# Designing a minibinder along the strands of an OB-fold protein

A tryptophan marks one end of this site on the target, a bacterial Zn-ribbon domain-containing OB-fold protein. The binder, 90 residues long, pairs backbone to backbone with the tryptophan's strand and with a second target strand.

Target sequence: MSISEKITKTTTPTYWEGEIPVNYIYTFGLAGEAFFRAIKDKGTFLATRCEECEVTFVPPKAYCDRCFEKLEKYVDVGTTGYVETYTVTFRNMDGSAKKLPRILAMVRIDGTDGGIIHYLQGIPFDEVAIGMPVQAILKPKAERVGGIEDIVGFGPPKK

Starting binder: GDDFADLRGQPLRVIAKMNDLPDNEANRFVADAEVLDRSRFSGFFLPVRLTGPAEFFDRLTPGVEATLILEDANGEELLQHVFRVPPRPQ

Folding the sequences together gives this model.
Amino acid sequence: MSISEKITKTTTPTYWEGEIPVNYIYTFGLAGEAFFRAIKDKGTFLATRCEECEVTFVPPKAYCDRCFEKLEKYVDVGTTGYVETYTVTFRNMDGSAKKLPRILAMVRIDGTDGGIIHYLQGIPFDEVAIGMPVQAILKPKAERVGGIEDIVGFGPPKK
Amino acid sequence: GDDFADLRGQPLRVIAKMNDLPDNEANRFVADAEVLDRSRFSGFFLPVRLTGPAEFFDRLTPGVEATLILEDANGEELLQHVFRVPPRPQ
Repeated sequence: MSISEKITKTTTPTYWEGEIPVNYIYTFGLAGEAFFRAIKDKGTFLATRCEECEVTFVPPKAYCDRCFEKLEKYVDVGTTGYVETYTVTFRNMDGSAKKLPRILAMVRIDGTDGGIIHYLQGIPFDEVAIGMPVQAILKPKAERVGGIEDIVGFGPPKK
Repeated sequence: GDDFADLRGQPLRVIAKMNDLPDNEANRFVADAEVLDRSRFSGFFLPVRLTGPAEFFDRLTPGVEATLILEDANGEELLQHVFRVPPRPQ
């Protein structure tokens, strides 16, 4: 629950509040446009770094959420990472069974303090593990449109 | 994507287990769950509140891998979420 959880501090806690990722996410605004353009054109992820707070944001942020400085320098951080958490869904919300279970992972991107939530691909259901190395699978360059669909998912790292 | 808005206000249940222990009834522990209505990105995250005895939360050992199994009111499994238990808040 570290990426999907907001923990309320208590002396004798009777509840936790958190977030379980159940779909992949988008970024928006100017930083989001740069992020998807780099995926489309270069096949890589961009991050923004706050030198003051020593935090590297992926997806990139236009402003540091800690010191509020405008972040104008984008860093190419590649597309490799590891599974930090994952969610397996066996049923749709209407109660019907999925034909094939989906595995949604919070993938922490190497060299950053953030991550991307997306589906896992090409990994057997019983072999998924926290800490597992993965890499983004992108559409062929000619098929990319500059949006989240350019990322097919995350799978075993390329050799 | 999936629309989890229909779960708001429905009584849900979570079963937790620590993944370093054998998976049996003695090692499973239960809390109530509810979906919160506070996400601007419908379908991306399921905002949940887990409510239970202090023992439920004490059994979530920081730094150890755990599995949450979310069930609907009929006991049907909706999802499993696997994560490393975060440090306790200060």

Every structure and binding outcome here is computed, not measured. Swaps are always in the binder, and each variant is compared with the baseline, the best design so far.

## Along the tryptophan strand

Q: Binder Leu46 and Leu50 pair with target Ile20 and Trp16, Arg49 salt-bridges target Glu17, and Leu60 has no steady contact. Keep or toss p.Leu46Phe + p.Arg49Tyr + p.Leu50Tyr + p.Leu60His?

A: Toss; predicted binding worsens. No reliable pose emerges, but the lost charge or added bulk may be responsible.

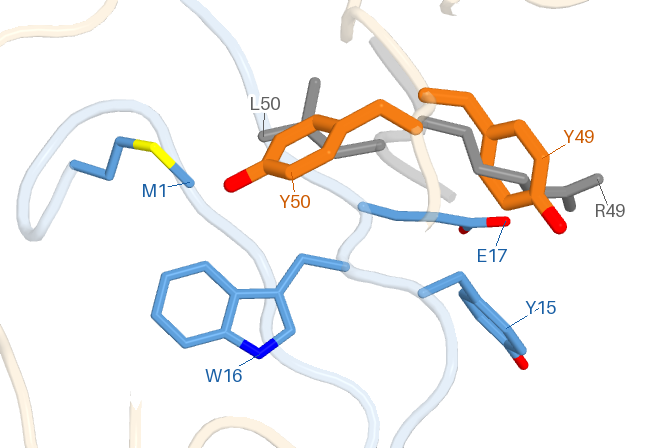
p.Leu50Tyr and p.Arg49Tyr overlaid on the baseline pose, with old side chains gray, new ones orange and target Tyr15, Trp16 and Glu17 blue. These views use one predicted model apiece and draw its polar contacts as dashes; only those that persist from model to model count as bonds in the text.

Q: Binder Phe57, in a helix, rests against target Thr14, Tyr15 and Trp16. Would p.Phe57Leu be worth adopting?

A: Not especially; predicted binding barely changes, and the baseline stays. Leucine meets target Glu5 and still touches Trp16, so a ring seems optional.

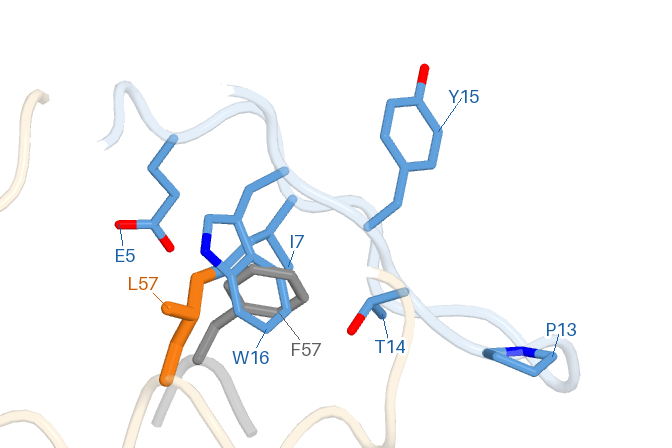
p.Phe57Leu near target Glu5, Thr14, Tyr15 and Trp16.

## Around target Phe90 and the flanking strands

Q: Binder Glu77, in a loop, lies against target Phe90. How does p.Glu77Val look?

A: Promising: predicted binding improves, making this the baseline. Valine touches the same ring, and a compact nonpolar group probably suits it better than a carboxylate.

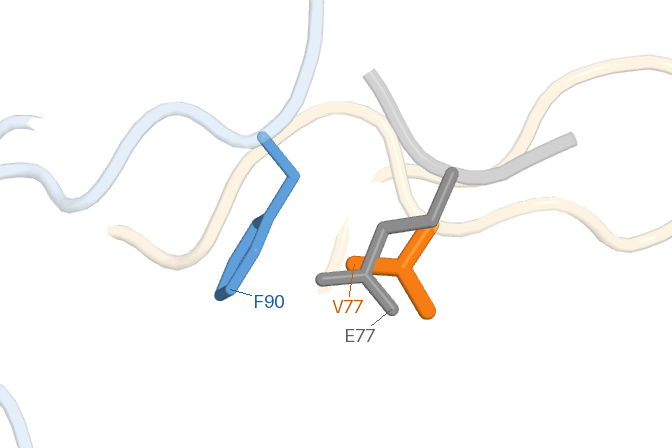
p.Glu77Val beside target Phe90.

Q: Binder Asp2 grazes target Asn23 and Met93, Arg49 bridges to target Glu17, and Leu68 brushes target Ile3. Imagine p.Asp2Glu + p.Arg49Ala + p.Leu68Ile. How would affinity compare?

A: Predicted affinity is much lower, and the pose is uncertain. Losing arginine's charge and packing is a plausible cause, as the other swaps are conservative.

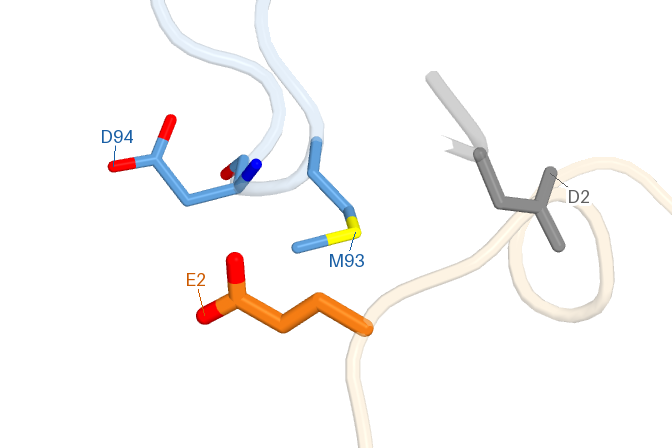
p.Asp2Glu overlaid on the baseline pose near target Met93 and Asp94.

Q: Binder Asp3 salt-bridges target Lys98, Leu46 touches target Val22, and Leu79 nestles against target Ile20, Thr87 and Thr89. Where does p.Asp3Leu + p.Leu46Tyr + p.Leu79Phe stand?

A: Far behind in predicted binding, with no dependable pose. Rings may crowd the paired strands, though a charge is also lost.

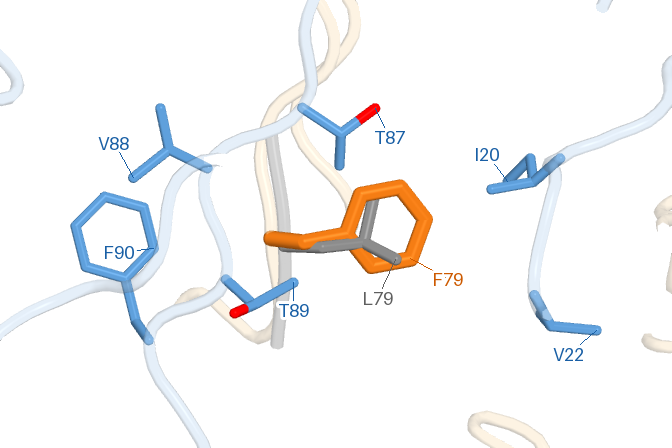
p.Leu79Phe near target Ile20, Thr87 and Thr89.

Q: Binder Gly1 hydrogen-bonds through its backbone to target Asn23, Val77 touches target Phe90, and Lys17 and Met18 lack steady contacts. Keep or toss p.Gly1Asp + p.Lys17Phe + p.Met18His + p.Val77Glu?

A: Toss; modelled binding worsens. Asp1 only grazes target Asn23, while Glu77 still meets target Phe90. Undoing the helpful valine probably contributes.

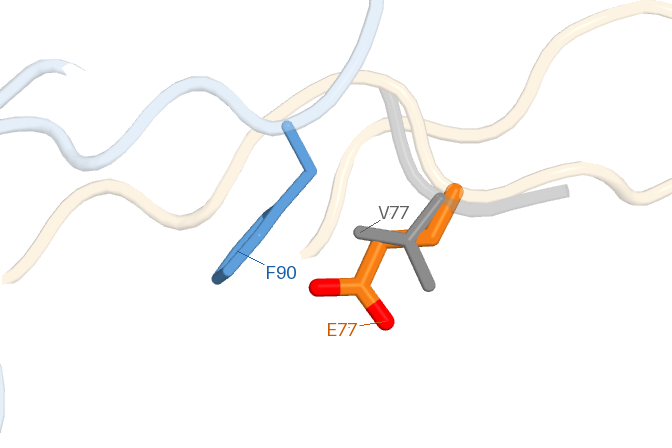
p.Val77Glu beside target Phe90.

Q: Binder Val77 sits on target Phe90, while Ala26 and Arg40 make no lasting contact. Would p.Ala26Asp + p.Arg40Asn + p.Val77Phe be worth adopting?

A: No, predicted binding declines. Phe77 touches target Phe90, but binder Gln80 no longer does. The ring may be too bulky, although the other swaps could matter.

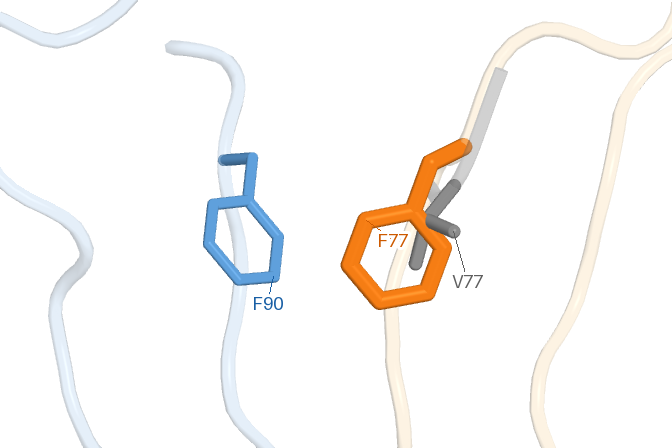
p.Val77Phe beside target Phe90.

## Across the paired strands

Q: Binder Phe44 lies along target Asn23 to Ile25, Val48 touches target Trp16 and Ile20, and Phe83 touches target Ile3 and Thr85. How does p.Phe44Tyr + p.Val48Ile + p.Phe83Leu look?

A: Unremarkable: predicted binding is about unchanged, so the baseline stays. Tyr44 adds target Tyr26, while Ile48 and Leu83 retain only target Ile20 and Thr85 for packing. Backbone pairing survives, which may explain the tolerance.

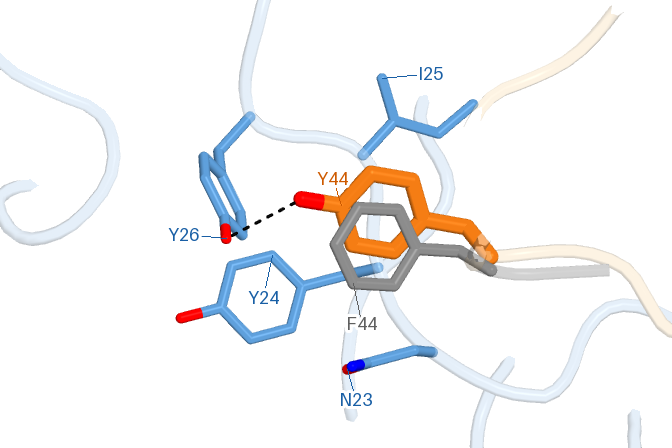
p.Phe44Tyr along target Asn23, Tyr24, Ile25 and Tyr26.

Q: Binder Gly1 bonds to target Asn23, Ala54 brushes target Thr10, and Gln80 pairs with target Val88 while touching Phe90. Imagine p.Gly1Asp + p.Ala54Glu + p.Gln80Met. How would affinity compare?

A: Predicted affinity is higher, and all three swaps join the baseline. Asp1 and Glu54 merely graze the target. Met80 keeps the pairing and now leans on target Val88, a nonpolar match that may explain the gain, though it is not tested alone.

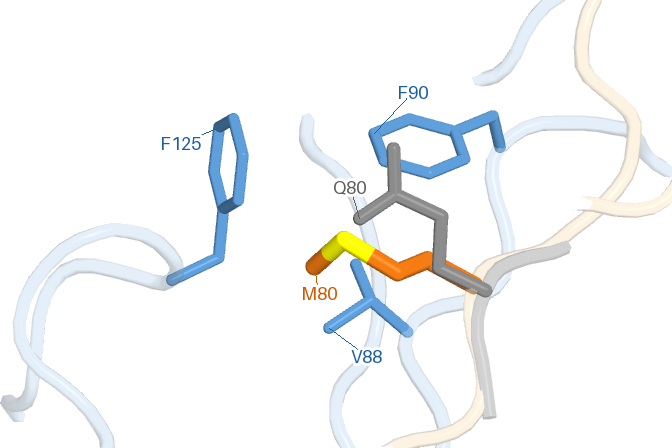
p.Gln80Met near target Val88, Phe90 and Phe125.

Q: Binder Val48 pairs with target Gly18 and touches Ile20, Phe83 rests on target Thr85, and Ala26 has no steady partner. Where does p.Ala26Asp + p.Val48Leu + p.Phe83Trp stand?

A: Far behind in predicted binding, without a trustworthy pose. Leucine lacks the strand-favoring beta branch of valine and isoleucine, but Asp26, now in another losing variant, is also suspect.

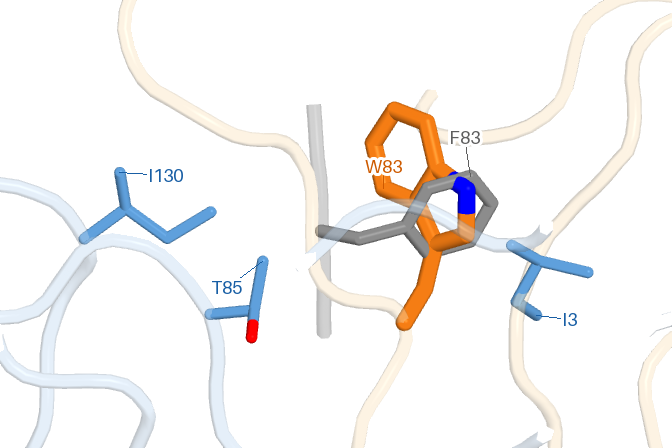
p.Phe83Trp overlaid on the baseline pose near target Ile3, Thr85 and Ile130.

Q: Binder Arg49 bridges to target Glu17, Leu50 lies on target Trp16, and Leu79 touches target Ile20, Thr87 and Thr89. Keep or toss p.Arg49Tyr + p.Leu50Phe + p.Leu79Tyr?

A: Toss; predicted binding worsens sharply. Phe50 keeps its contacts, but Tyr49 loses the salt bridge and Tyr79 loses target Ile20. Binder Phe44 also drops its backbone bond to target Asn23, suggesting that the rings disturb the wider fit.

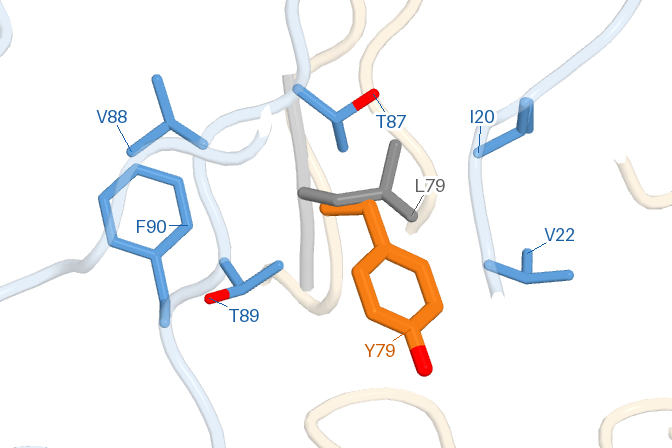
p.Leu79Tyr near target Ile20, Thr87 and Thr89.

Q: Binder Leu46 touches target Val22, Thr51 skims target Pro13 to Tyr15, Met80 leans on target Val88, and His81 touches target Ile3 and Ile20 while hydrogen-bonding to Tyr86 and Thr87. Would p.Leu46Trp + p.Thr51Ser + p.Met80Arg + p.His81Thr be worth adopting?

A: No, computed binding declines. Trp46 reaches target Arg91 to Met93, but Arg80 stops packing against target Val88, and Thr81 keeps the hydrogen bonds while losing both isoleucines. The wider reach apparently cannot repay those losses.

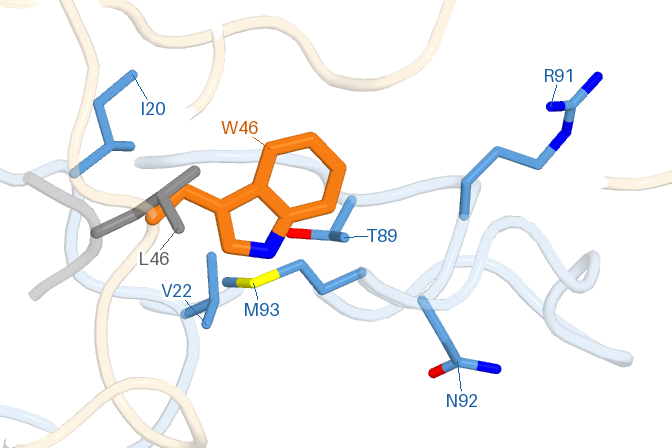
p.Leu46Trp near target Val22, Arg91, Asn92 and Met93.

## Around target Glu17 to Pro21

Q: Binder Leu36 touches target Glu17, Phe45 covers target Glu19 and Pro21, and Leu79 meets target Ile20, Thr87 and Thr89. How does p.Leu36Asn + p.Phe45Asn + p.Leu79Arg look?

A: Very poor; predicted binding deteriorates greatly, and no convincing pose forms. Every swap makes a nonpolar contact polar, probably undermining the packing.

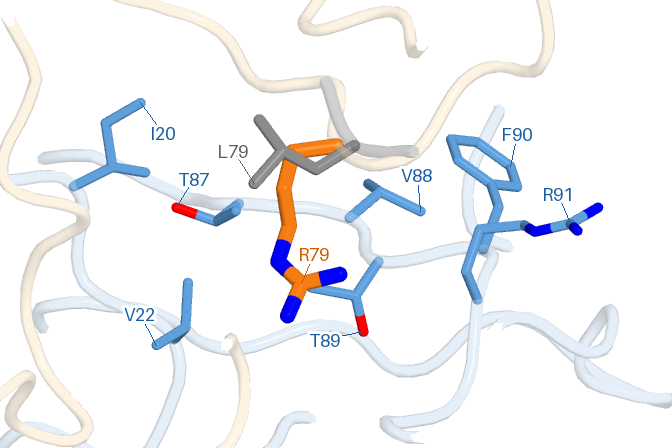
p.Leu79Arg overlaid on the baseline pose near target Ile20, Thr87 and Thr89.

Q: Binder Phe45 covers target Glu19 and Pro21. Imagine p.Phe45Tyr alone. How would affinity compare?

A: Predicted affinity is far lower, with no reliable pose. Only a hydroxyl is added, so this spot may lack room for it or a partner to bond with it.

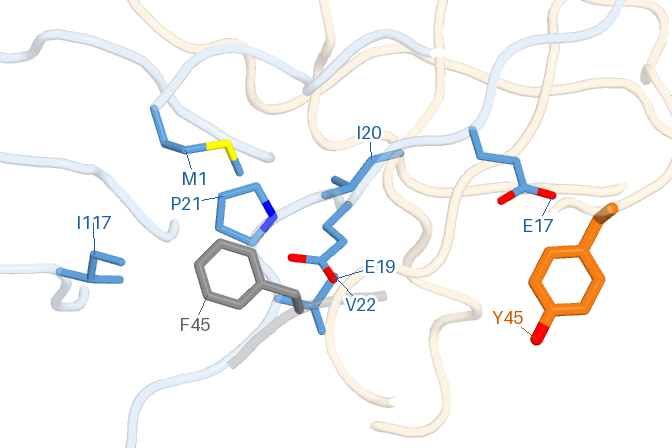
p.Phe45Tyr overlaid on the baseline pose near target Glu19, Pro21 and Ile117.

Q: Binder Phe45 covers target Glu19 and Pro21, Phe83 rests on target Thr85, and Arg8 and Leu60 lack steady contacts. Where does p.Arg8Ile + p.Phe45Leu + p.Leu60Phe + p.Phe83Trp stand?

A: Ahead in predicted binding, so it becomes the baseline. Leu45 and Trp83 keep the same partners, and Ile8 and Phe60 find none. Binder Asp3 now touches target Met93, and Asp6 salt-bridges target Arg91. Leucine may fit position 45 more easily, but the contacts do not single out a cause.

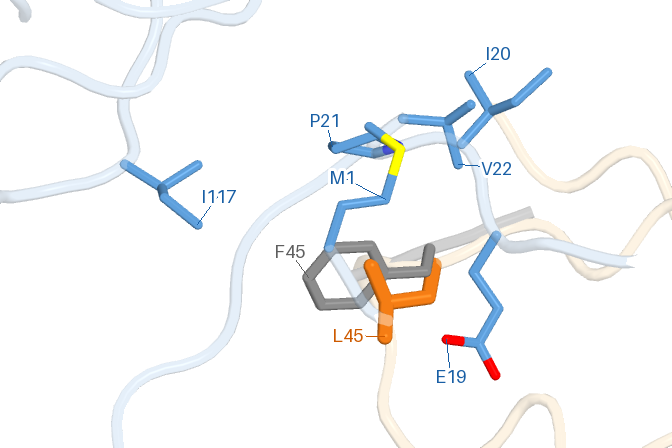
p.Phe45Leu near target Glu19, Pro21 and Ile117.

Q: Binder Leu36 touches target Glu17, which Arg38 and Arg49 salt-bridge, and His81 hydrogen-bonds to target Tyr86 and Thr87. Keep or toss p.Leu36Phe + p.Arg38Tyr + p.Arg49Ile + p.His81Phe?

A: Toss; predicted binding worsens. Phe36 and Ile49 still touch target Glu17, but the salt bridges vanish. Phe81 packs against target Ile20, Pro21 and Thr85 without the hydrogen bonds. Packing alone seems a poor substitute for these polar contacts.

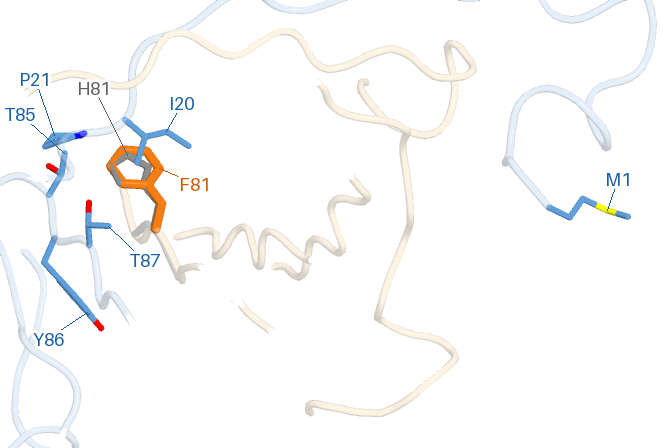
p.His81Phe near target Ile20, Pro21, Thr85, Tyr86 and Thr87.

## The whole interface

The best design carries p.Gly1Asp + p.Arg8Ile + p.Phe45Leu + p.Ala54Glu + p.Leu60Phe + p.Glu77Val + p.Gln80Met + p.Phe83Trp. It is predicted to bind far better than the start, with a confidently modelled interface.

Final binder: DDDFADLIGQPLRVIAKMNDLPDNEANRFVADAEVLDRSRFSGFLLPVRLTGPEEFFDRFTPGVEATLILEDANGEVLLMHVWRVPPRPQ

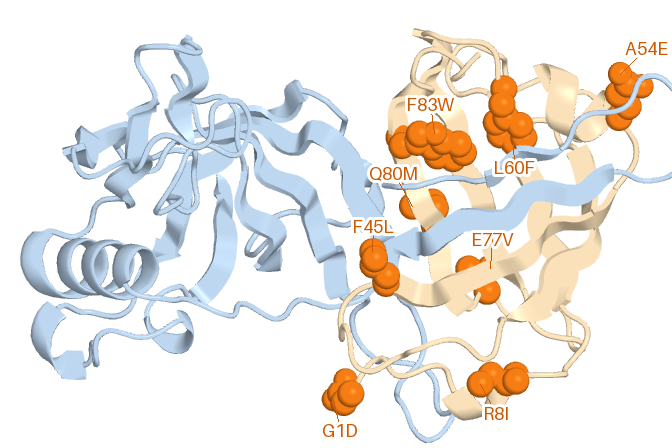
The final complex, with the target pale blue, the binder pale orange and side chains that differ from the start as orange spheres.

The predictions favor backbone pairing along two stretches: binder 44 to 52 against target Thr14 to Val22, and binder 78 to 82 against target Tyr86 to Phe90. The clearest side-chain lessons come from lone swaps: valine over glutamate at binder 77, no tyrosine at 45, and either phenylalanine or leucine at 57.

Grouped swaps give softer guidance. On the binder, they favor leucine at 45, 46, 50 and 79, valine or isoleucine at 48, methionine at 80 and hydrogen-bonding histidine at 81. Arginines at 38 and 49 complement target Glu17, and the acidic N-terminus meets target Arg91, Lys98 and Arg102. The modelled results argue against rings at binder 46, 50 and 79, polar replacements at 45 and 79, and leaving target Glu17 without a positive partner.